# Mutational analysis of a minibinder against a helical surface of cytidylate kinase

The surface that the binder covers on cytidylate kinase from Euryarchaeota is largely helical. It combines a hydrophobic patch with several glutamates, so a partner must accommodate both nonpolar side chains and negative charge. The binder is an 85-residue miniprotein. Every structure and outcome described here is computed rather than measured, and all statements about binding are therefore predictions.

Target sequence: MPKGCLVITVSGLAGSGTTTLCRNLAKHYGFKHIYAGLIFRQMAKEMGMTLEEFQKYVELHPEIDREIDRRQIEAAKECNVVIEGRLAGWMVKNADLKIWLDAPIMERAKRVAKREGISVEEAFVKIAEREKQNRKRYLNLYGIDIEDKSIYDLIINTAHWGPDGVFAIVKAAIDHLSPSGDAGEDEKEKEVG

Starting binder sequence: DKLLTKKEEKKLVKFFKKVLKFHKKFGKKNISEIVEYDKDFEDTPDEKYDYKGEEITVRRFRALIRMLKIIYGDNFDKLIKEVLN

Modelled complex:
């Protein structure tokens, strides 16, 4: 078993399966699941607003999106969390495992279409435009290309497995995390000097 | 980066040709008018047509046009010429 304080990040494009994985990990390990919707609800409560009132407020106050980003990163300082978000892999220095869930755009469009009750063509356009906008946003605001996958420890193409299979793969990765990184022999502390 | 595999592209183009043939027959507009008047689809009632077991709506057809524009980019006009020939 890994150390007693785990911080896991899960990132991916729309329809890649990130929410399902995070929910399953939270249930199995007792992690707190951190995601933008959770932060949004917390902020609405802090301001004494209903979710509907806060949605209208956020439309007039775009700085709230940056605050949501900041709060997600701050939550990573807690123990035993799984953080769902594109930015988390880049900004969370203490993550024990950084996961990217991948899937071909047509598979992601089919999943979104079924979930939202729209045609696959509509879902394709929606996610392609959203992904392009998000990629530009993160480059402009943070200098980060969210689709650069070089930082992730584990990349899974979720077109090949159902949700239970994806969970089983990630569970195996978490359960075998080395406390000292002995999977690829750590350089043991050498003599100072 | 290609958004679709070659098989997926061929399937999409084949579907597009079928929808255009159907629409041209019953819509009485050529494809150039349809593409140029994209806003007109948003104002048109969302009529449903069944074509070989697939539901086709004005909204879905508009989405298909935009999807093809996204996939083909600057080559979209070339695609339209090939489909119309």
């Amino acid at each position: 078993m890994p150390k007693g304080c785990l911080v896991i990040t899960v990132s991916g494009l729309a329809g890649s399966g990130t929410t399902t994985l995070c929910r399953n990990l939270a249930k199995h390990y007792g992690f707190k699941h951190i995601y933008a919707g959770l932060i949004f609800r917390q902020m609405a409560k802090e301001m004494g607003m209903t979710l509907e009132e806060f949605q209208k407020y956020v439309e007039l106050h775009p700085e709230i999106d940056r605050e949501i980003d900041r709060r997600q990163i701050e939550a990573a300082k807690e123990c035993n969390v799984v953080i769902e978000g594109r930015l988390a892999g880049w900004m969370v220095k203490n993550a024990d495992l950084k996961i990217w869930l991948d899937a071909p755009i047509m598979e992601r469009a089919k999943r979104v279409a079924k979930r939202e009750g729209i045609s696959v063509e509509e879902a394709f356009v929606k996610i392609a435009e959203r992904e392009k906008q998000n990629r530009k946003r993160y480059l402009n605001l943070y200098g980060i290309d969210i689709e650069d996958k070089s930082i992730y420890d584990l990349i899974i193409n979720t077109a090949h497995w159902g949700p239970d299979g994806v969970f089983a793969i990630v569970k195996a990765a978490i359960d075998h995390l080395s406390p000292s990184g002995d999977a690829g022999e750590d350089e043991k502390e050498k003599e100072v000097g | 980066d290609k958004l679709l595999t070659k098989k997926e592209e061929k399937k999409l183009v084949k579907f597009f040709k079928k929808v255009l043939k159907f629409h041209k027959k019953f819509g009485k507009k050529n494809i150039s008018e349809i593409v140029e008047y994209d806003k007109d689809f948003e104002d048109t009632p969302d009529e449903k047509y069944d074509y070989k077991g697939e539901e086709i709506t004005v909204r879905r057809f508009r989405a298909l046009i935009r999807m093809l524009k996204i996939i083909y980019g600057d080559n979209f006009d070339k695609l339209i010429k090939e489909v119309l020939n």

On the target, I105, M106, F124, V125 and A128 form the hydrophobic patch. Near them lie the acidic E107, E121, E122 and E129, together with S119 in a loop.

The starting binder meets this surface mainly through helix 2. Its M67, I70 and I71 converge on target F124, while its R59, A63 and L64 rest against target E121 or E122. Binder R60 and R66 form salt bridges with target E121 and E129, respectively. Outside this helix, binder L4 in the N-terminal loop and E8 in helix 1 touch target M106.

Each variant is made from the best design so far, called the reference, and is compared with it. Mutations carry forward only when the variant improves on the reference.

## L3V and L4Y

The binder with L3V and L4Y is a weaker predicted hit than the reference, which here is the starting design. Both positions lie in the N-terminal loop. Binder L3 only grazes target I105 and F124, whereas V3 settles against them, and Y4 lies on target M106 much as L4 does.

These contacts do not explain the decline, and neither mutation can be singled out. Closer packing at one position evidently does not ensure a better design. The pair is discarded.

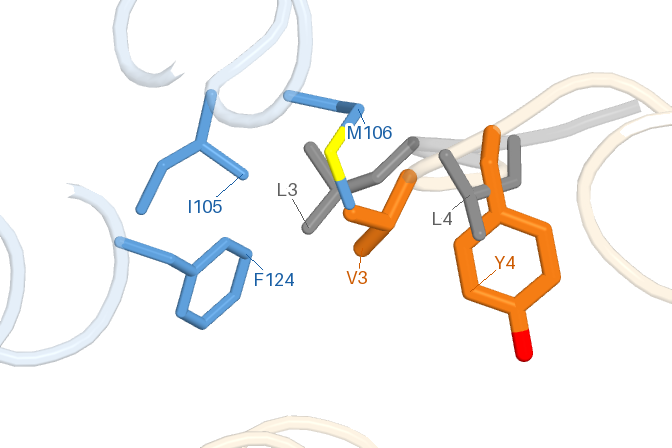
L3V and L4Y near target I105, M106 and F124, with the old binder laid onto the new pose; old side chains are gray, new ones orange and target residues blue. Here and below, any dashes link polar atoms that lie close in one sampled model; the discussion ignores those that don't recur across predictions.

## R62D

R62D, applied to the starting design, yields a binder predicted to be equivalent to the reference. Position 62 belongs to helix 2, but neither arginine nor aspartate holds a contact with the target there. The charge reversal is probably tolerated because this side chain takes no direct part in the acidic interface. R62 is retained.

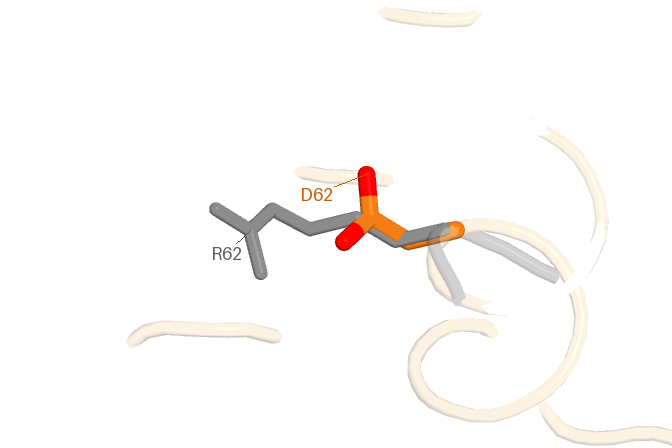
R62D on the binder, with no target residue near enough to be drawn.

## D40I

The binder receives D40I, and the predicted outcome for binding is an improvement. Position 40 lies in a loop and has no persistent contact with the target before or after the mutation, so the interface offers no explanation. Exchanging a carboxylate for a branched hydrophobic side chain might alter how the loop settles against the rest of the binder, although this is conjecture. The D40I variant becomes the reference.

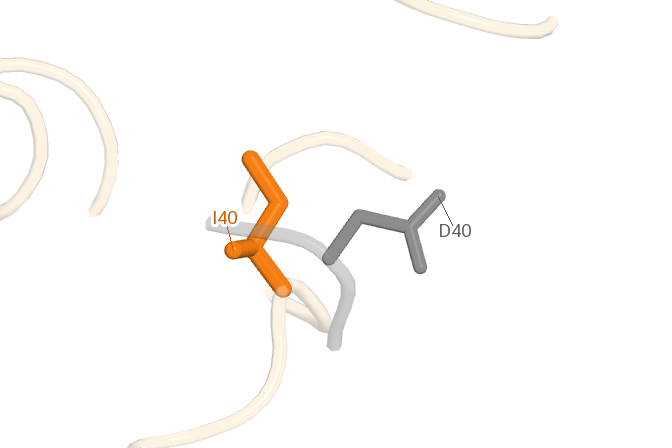
D40I on the binder, with no target residue within drawing range.

## L4I and T44F

With L4I and T44F, predicted binding to the target moves upward. In the reference, binder L4 packs against target M106 and F124, while its replacement, I4, only brushes them. Position 44, also in a loop, engages the target steadily as neither threonine nor phenylalanine.

The gain thus comes with less direct packing, and the contacts do not account for it. An effect within the binder is possible, but this variant cannot divide the credit between the mutations. Both join D40I in the new reference.

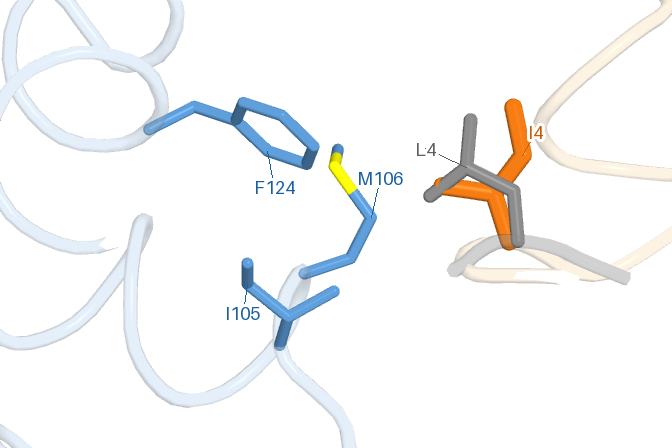
L4I beside target I105, M106 and F124.

## R60Q

The binder with R60Q is predicted to be a weaker hit than the reference. From helix 2, R60 lies against target S119 and E121 and forms a salt bridge with the latter. Glutamine preserves the packing and makes a hydrogen bond to E121, but it carries no charge. A neutral polar partner appears to be an incomplete substitute for a cation opposite this glutamate, and the reference keeps R60.

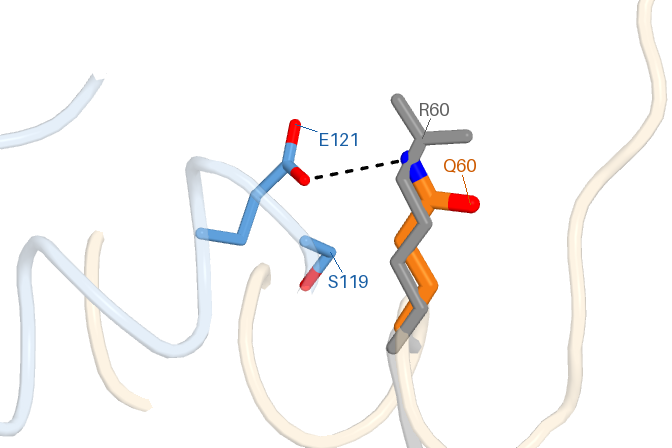
R60Q with target S119 and E121.

## D38G

D38G, applied to the reference, yields a looser predicted binder of the target. Neither the aspartate nor the glycine at this loop position makes a lasting target contact, which leaves the result unexplained by the interface. Glycine allows the backbone more freedom and removes any interactions of the side chain, so a less ordered loop is one possible cause. D38 stays.

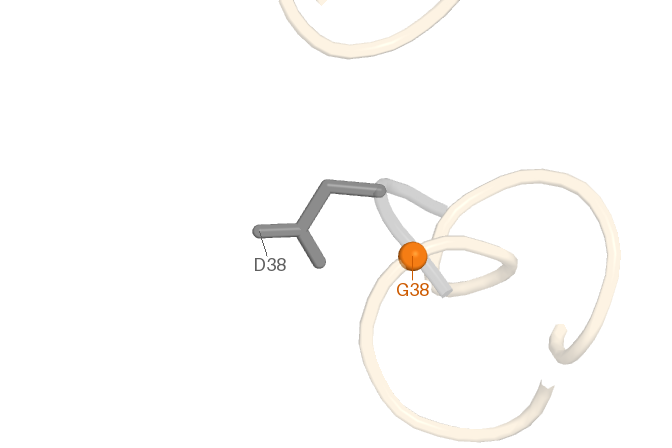
D38G with the old binder laid onto the new pose and no target residue close enough to show.

## R66W

The mutation R66W is made, and the computed outcome for binding is a large decline. In helix 2 of the reference, R66 rests on target V125 and pairs its charge with target E129. Tryptophan instead lies against target I105, F124 and A128. Other binder residues are affected too, as R60 loses its contact with target S119 and I70 its contact with target A128.

An indole is chemically suited to the hydrophobic patch, but here it comes at the expense of a salt bridge and seems to displace the existing packing. Arginine probably fits because its aliphatic stem can cover the valine while its charged tip reaches the glutamate. R66 is kept.

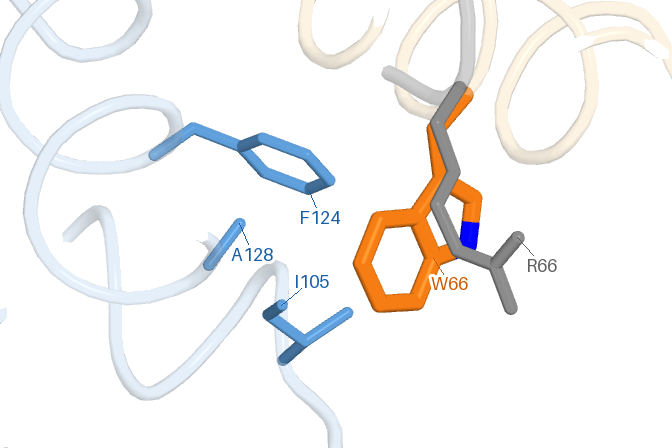
R66W with target I105, F124 and A128, the old binder overlaid on the new pose.

## V13I

For V13I, predicted binding moves in neither direction. The mutation adds a methylene group to a branched hydrophobic residue in helix 1, and neither form has a steady contact with the target. A neutral result is consistent with so conservative a change outside the interface. The reference retains V13.

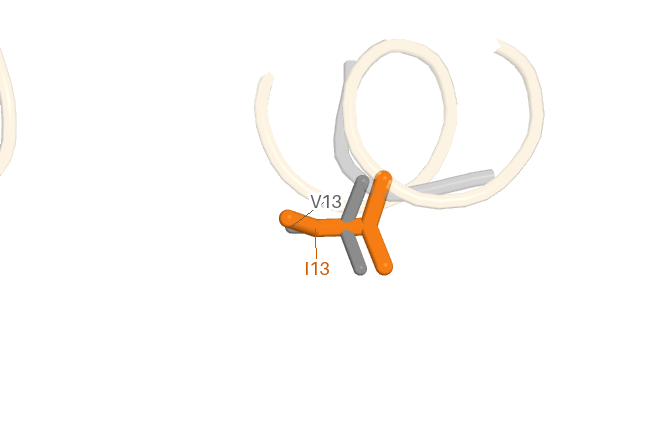
V13I on the binder, with no target residue near enough to appear.

## M67Y

The binder with M67Y is a far weaker predicted hit than the reference. M67 sits in helix 2 at the heart of the interface, where it touches target M106, E121 and F124. With tyrosine in its place, the binder cannot be positioned reliably on the target, so no new contacts can be described. A plausible inference is that a rigid ring with a polar hydroxyl does not fit the space occupied by the slender, flexible methionine. The mutation is dropped.

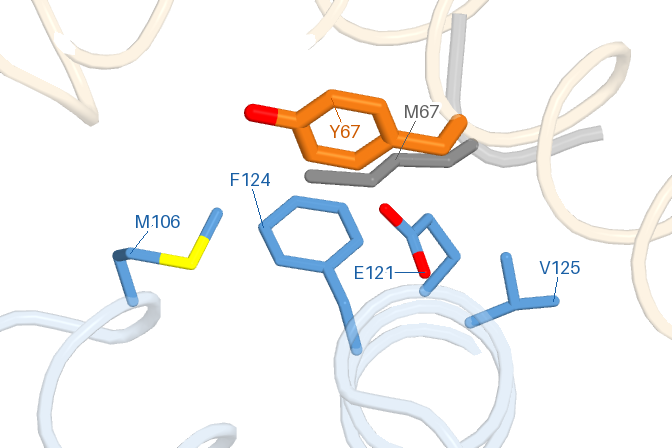
M67Y among target M106, E121, F124 and V125.

## I4L and V13I

I4L and V13I together yield a binder whose predicted binding matches that of the reference. Restoring leucine to the N-terminal loop replaces the glancing contacts of I4 with target M106 and F124 by firmer packing against M106. I13 in helix 1 again makes no sustained target contact.

Because V13I alone is also neutral, leucine and isoleucine seem roughly interchangeable at position 4. This points indirectly to T44F as the source of the earlier joint gain, although T44F is not tested by itself. The reference keeps I4 and V13.

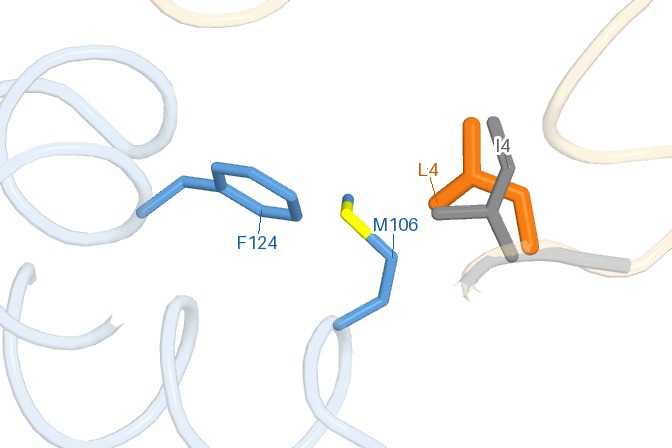
I4L next to target M106 and F124.

## F26Y

The binder receives F26Y, and the expected outcome for binding is essentially no change. This helix 1 position forms no regular contact with the target as either residue. The aromatic ring is conserved, and the binder appears to accommodate the added hydroxyl without benefiting from it. F26 remains in the reference.

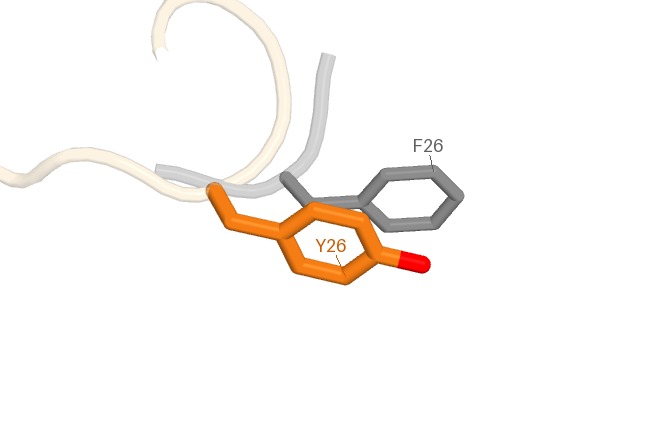
F26Y on the binder, with no target residue close enough to be drawn.

## M67I

With M67I, the direction of predicted binding is downward. Isoleucine maintains the contacts of methionine with target E121 and F124, but it touches V125 in place of M106. Elsewhere, binder I4 gains packing against target F124, while binder L64 loses target E121 and binder I70 loses target F124 and V125.

Hydrophobicity alone therefore seems insufficient at position 67. Taken with the tyrosine result, this suggests that the site prefers a long, unbranched side chain that can reach target M106 without disturbing its neighbors on helix 2. M67 is retained.

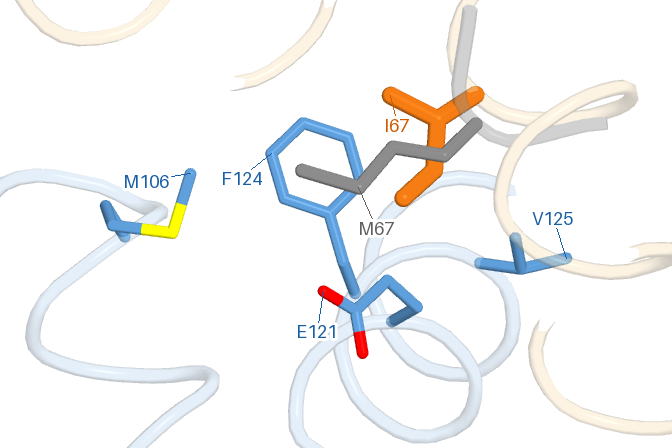
M67I with target M106, E121, F124 and V125.

## E8I and R59S

The binder with E8I and R59S is modelled as a weaker hit than the reference. In helix 1, E8 touches target M106 but also sits near the like charge of target E107. Isoleucine keeps the M106 contact and removes that charge. In helix 2, the packing of R59 against target E122 gives way to a hydrogen bond from serine, and binder I70 loses contact with target A128.

Any relief of repulsion is apparently outweighed, perhaps by the removal of a long cationic side chain beside an acidic surface. Either mutation could be responsible, however, and neither is carried forward.

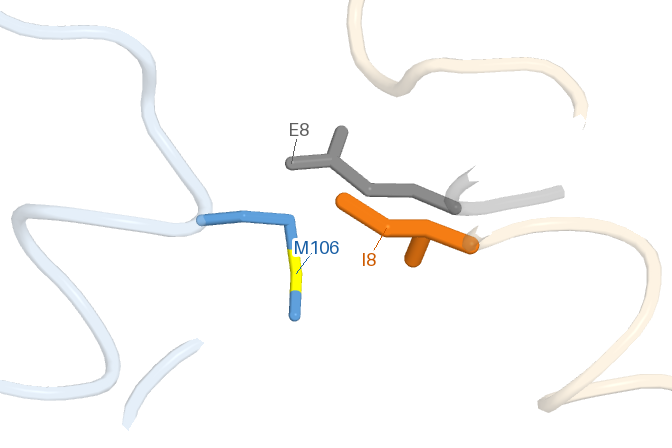
E8I beside target M106.

## L12F and V58F

L12F and V58F, applied together, yield a binder predicted to hold the target more loosely. L12 in helix 1 has no stable target contact, whereas F12 reaches target M106 and E121. Position 58 in helix 2 stays out of the interface as either residue. Meanwhile, binder M67 loses its contact with target M106, and the salt bridge from binder R66 to target E129 disappears.

F12 may compete for the surface that M67 covers, or F58 may alter the binder's internal packing. The variant does not distinguish these possibilities, and the reference is unchanged.

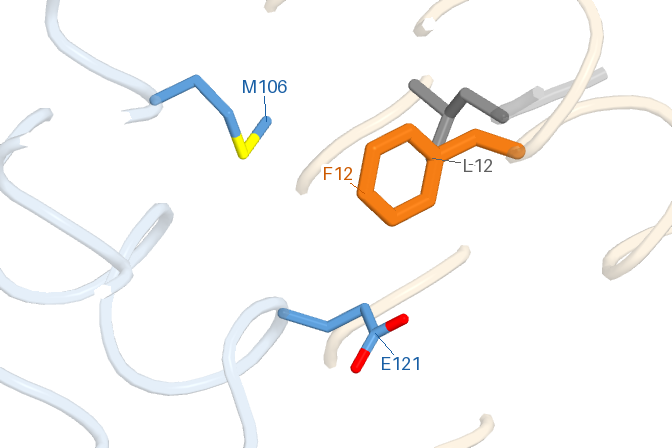
L12F with target M106 and E121.

## F15L and L64K

F15L and L64K are introduced, and the predicted outcome for binding is a steep decline. In the reference, F15 of helix 1 makes only marginal contact with target E121, and L64 of helix 2 packs against the same residue. The variant has no dependable bound arrangement from which to read new contacts.

A lysine near a glutamate might seem favorable, but F15 and L64 may also support the packing between the binder's helices, which a smaller side chain or an added charge could upset. Their separate effects are unknown, and both mutations are rejected.

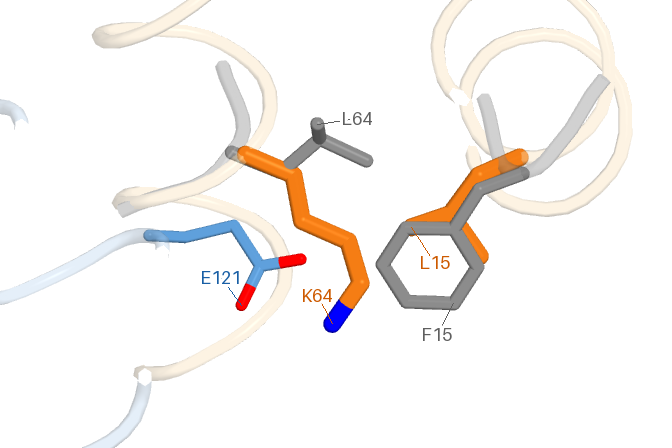
F15L and L64K near target E121.

## R60M

For R60M, predicted binding to the target moves downward. Methionine still touches target S119, but both the packing and the salt bridge with target E121 are lost. Glutamine offers polarity at this position and methionine offers a long flexible chain, yet both fall short of arginine. The missing positive charge is the simplest shared explanation. R60 stays.

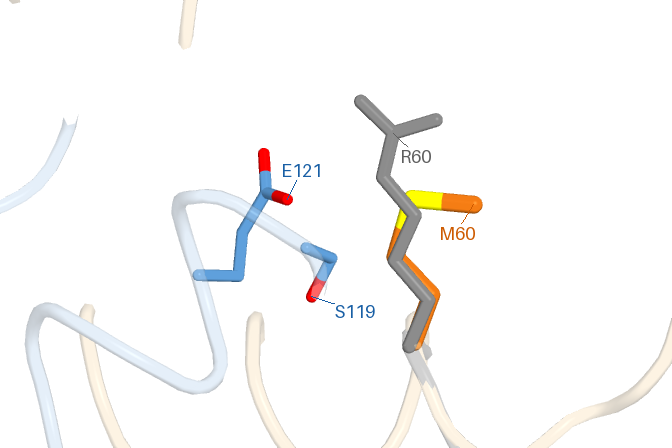
R60M with target S119 and E121.

## The resulting design

The best design overall carries L4I, D40I and T44F. Its predicted binding is far better than that of the starting design, and its interface is modelled with confidence. None of the mutated residues makes a firm contact with the target, and helix 2 keeps its original contacts, so the gain is presumably indirect.

Final binder sequence: DKLITKKEEKKLVKFFKKVLKFHKKFGKKNISEIVEYDKIFEDFPDEKYDYKGEEITVRRFRALIRMLKIIYGDNFDKLIKEVLN

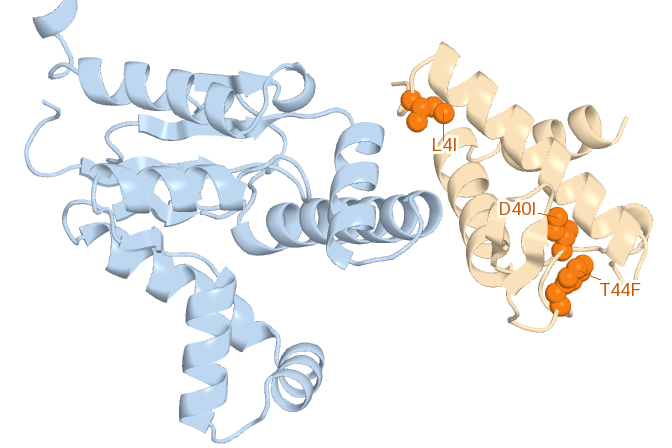
The whole final complex, with the target in pale blue, the binder in pale orange and the side chains changed by L4I, D40I and T44F as orange spheres.

## What the target asks of a binder

The predictions favor a helix that covers the hydrophobic patch and presents positive charges to the nearby glutamates. At binder position 67 they favor flexible, unbranched methionine, which spans target M106, E121 and F124. They favor arginine at position 60, opposite target E121, and at position 66, across target V125 and E129. Binder A63, L64, I70 and I71 supply further nonpolar packing, and binder R59 and E8 touch target E122 and M106, respectively, although none of these positions is tested alone.

Outside this core, leucine and isoleucine appear equally acceptable at binder position 4. The predictions also respond to loops that make no steady target contact, preferring isoleucine to aspartate at position 40, aspartate to glycine at position 38 and, less certainly, phenylalanine to threonine at position 44.

The predictions argue against the neutral replacements tried for binder R60 and R66, and against aromatic or branched residues in place of M67. With less certainty, because the mutations come in pairs, they also disfavor lysine at position 64 and added bulk at positions 12 and 58. On this surface, new hydrophobic contacts are not predicted to help when they come at the cost of the salt bridges or the packing around M67.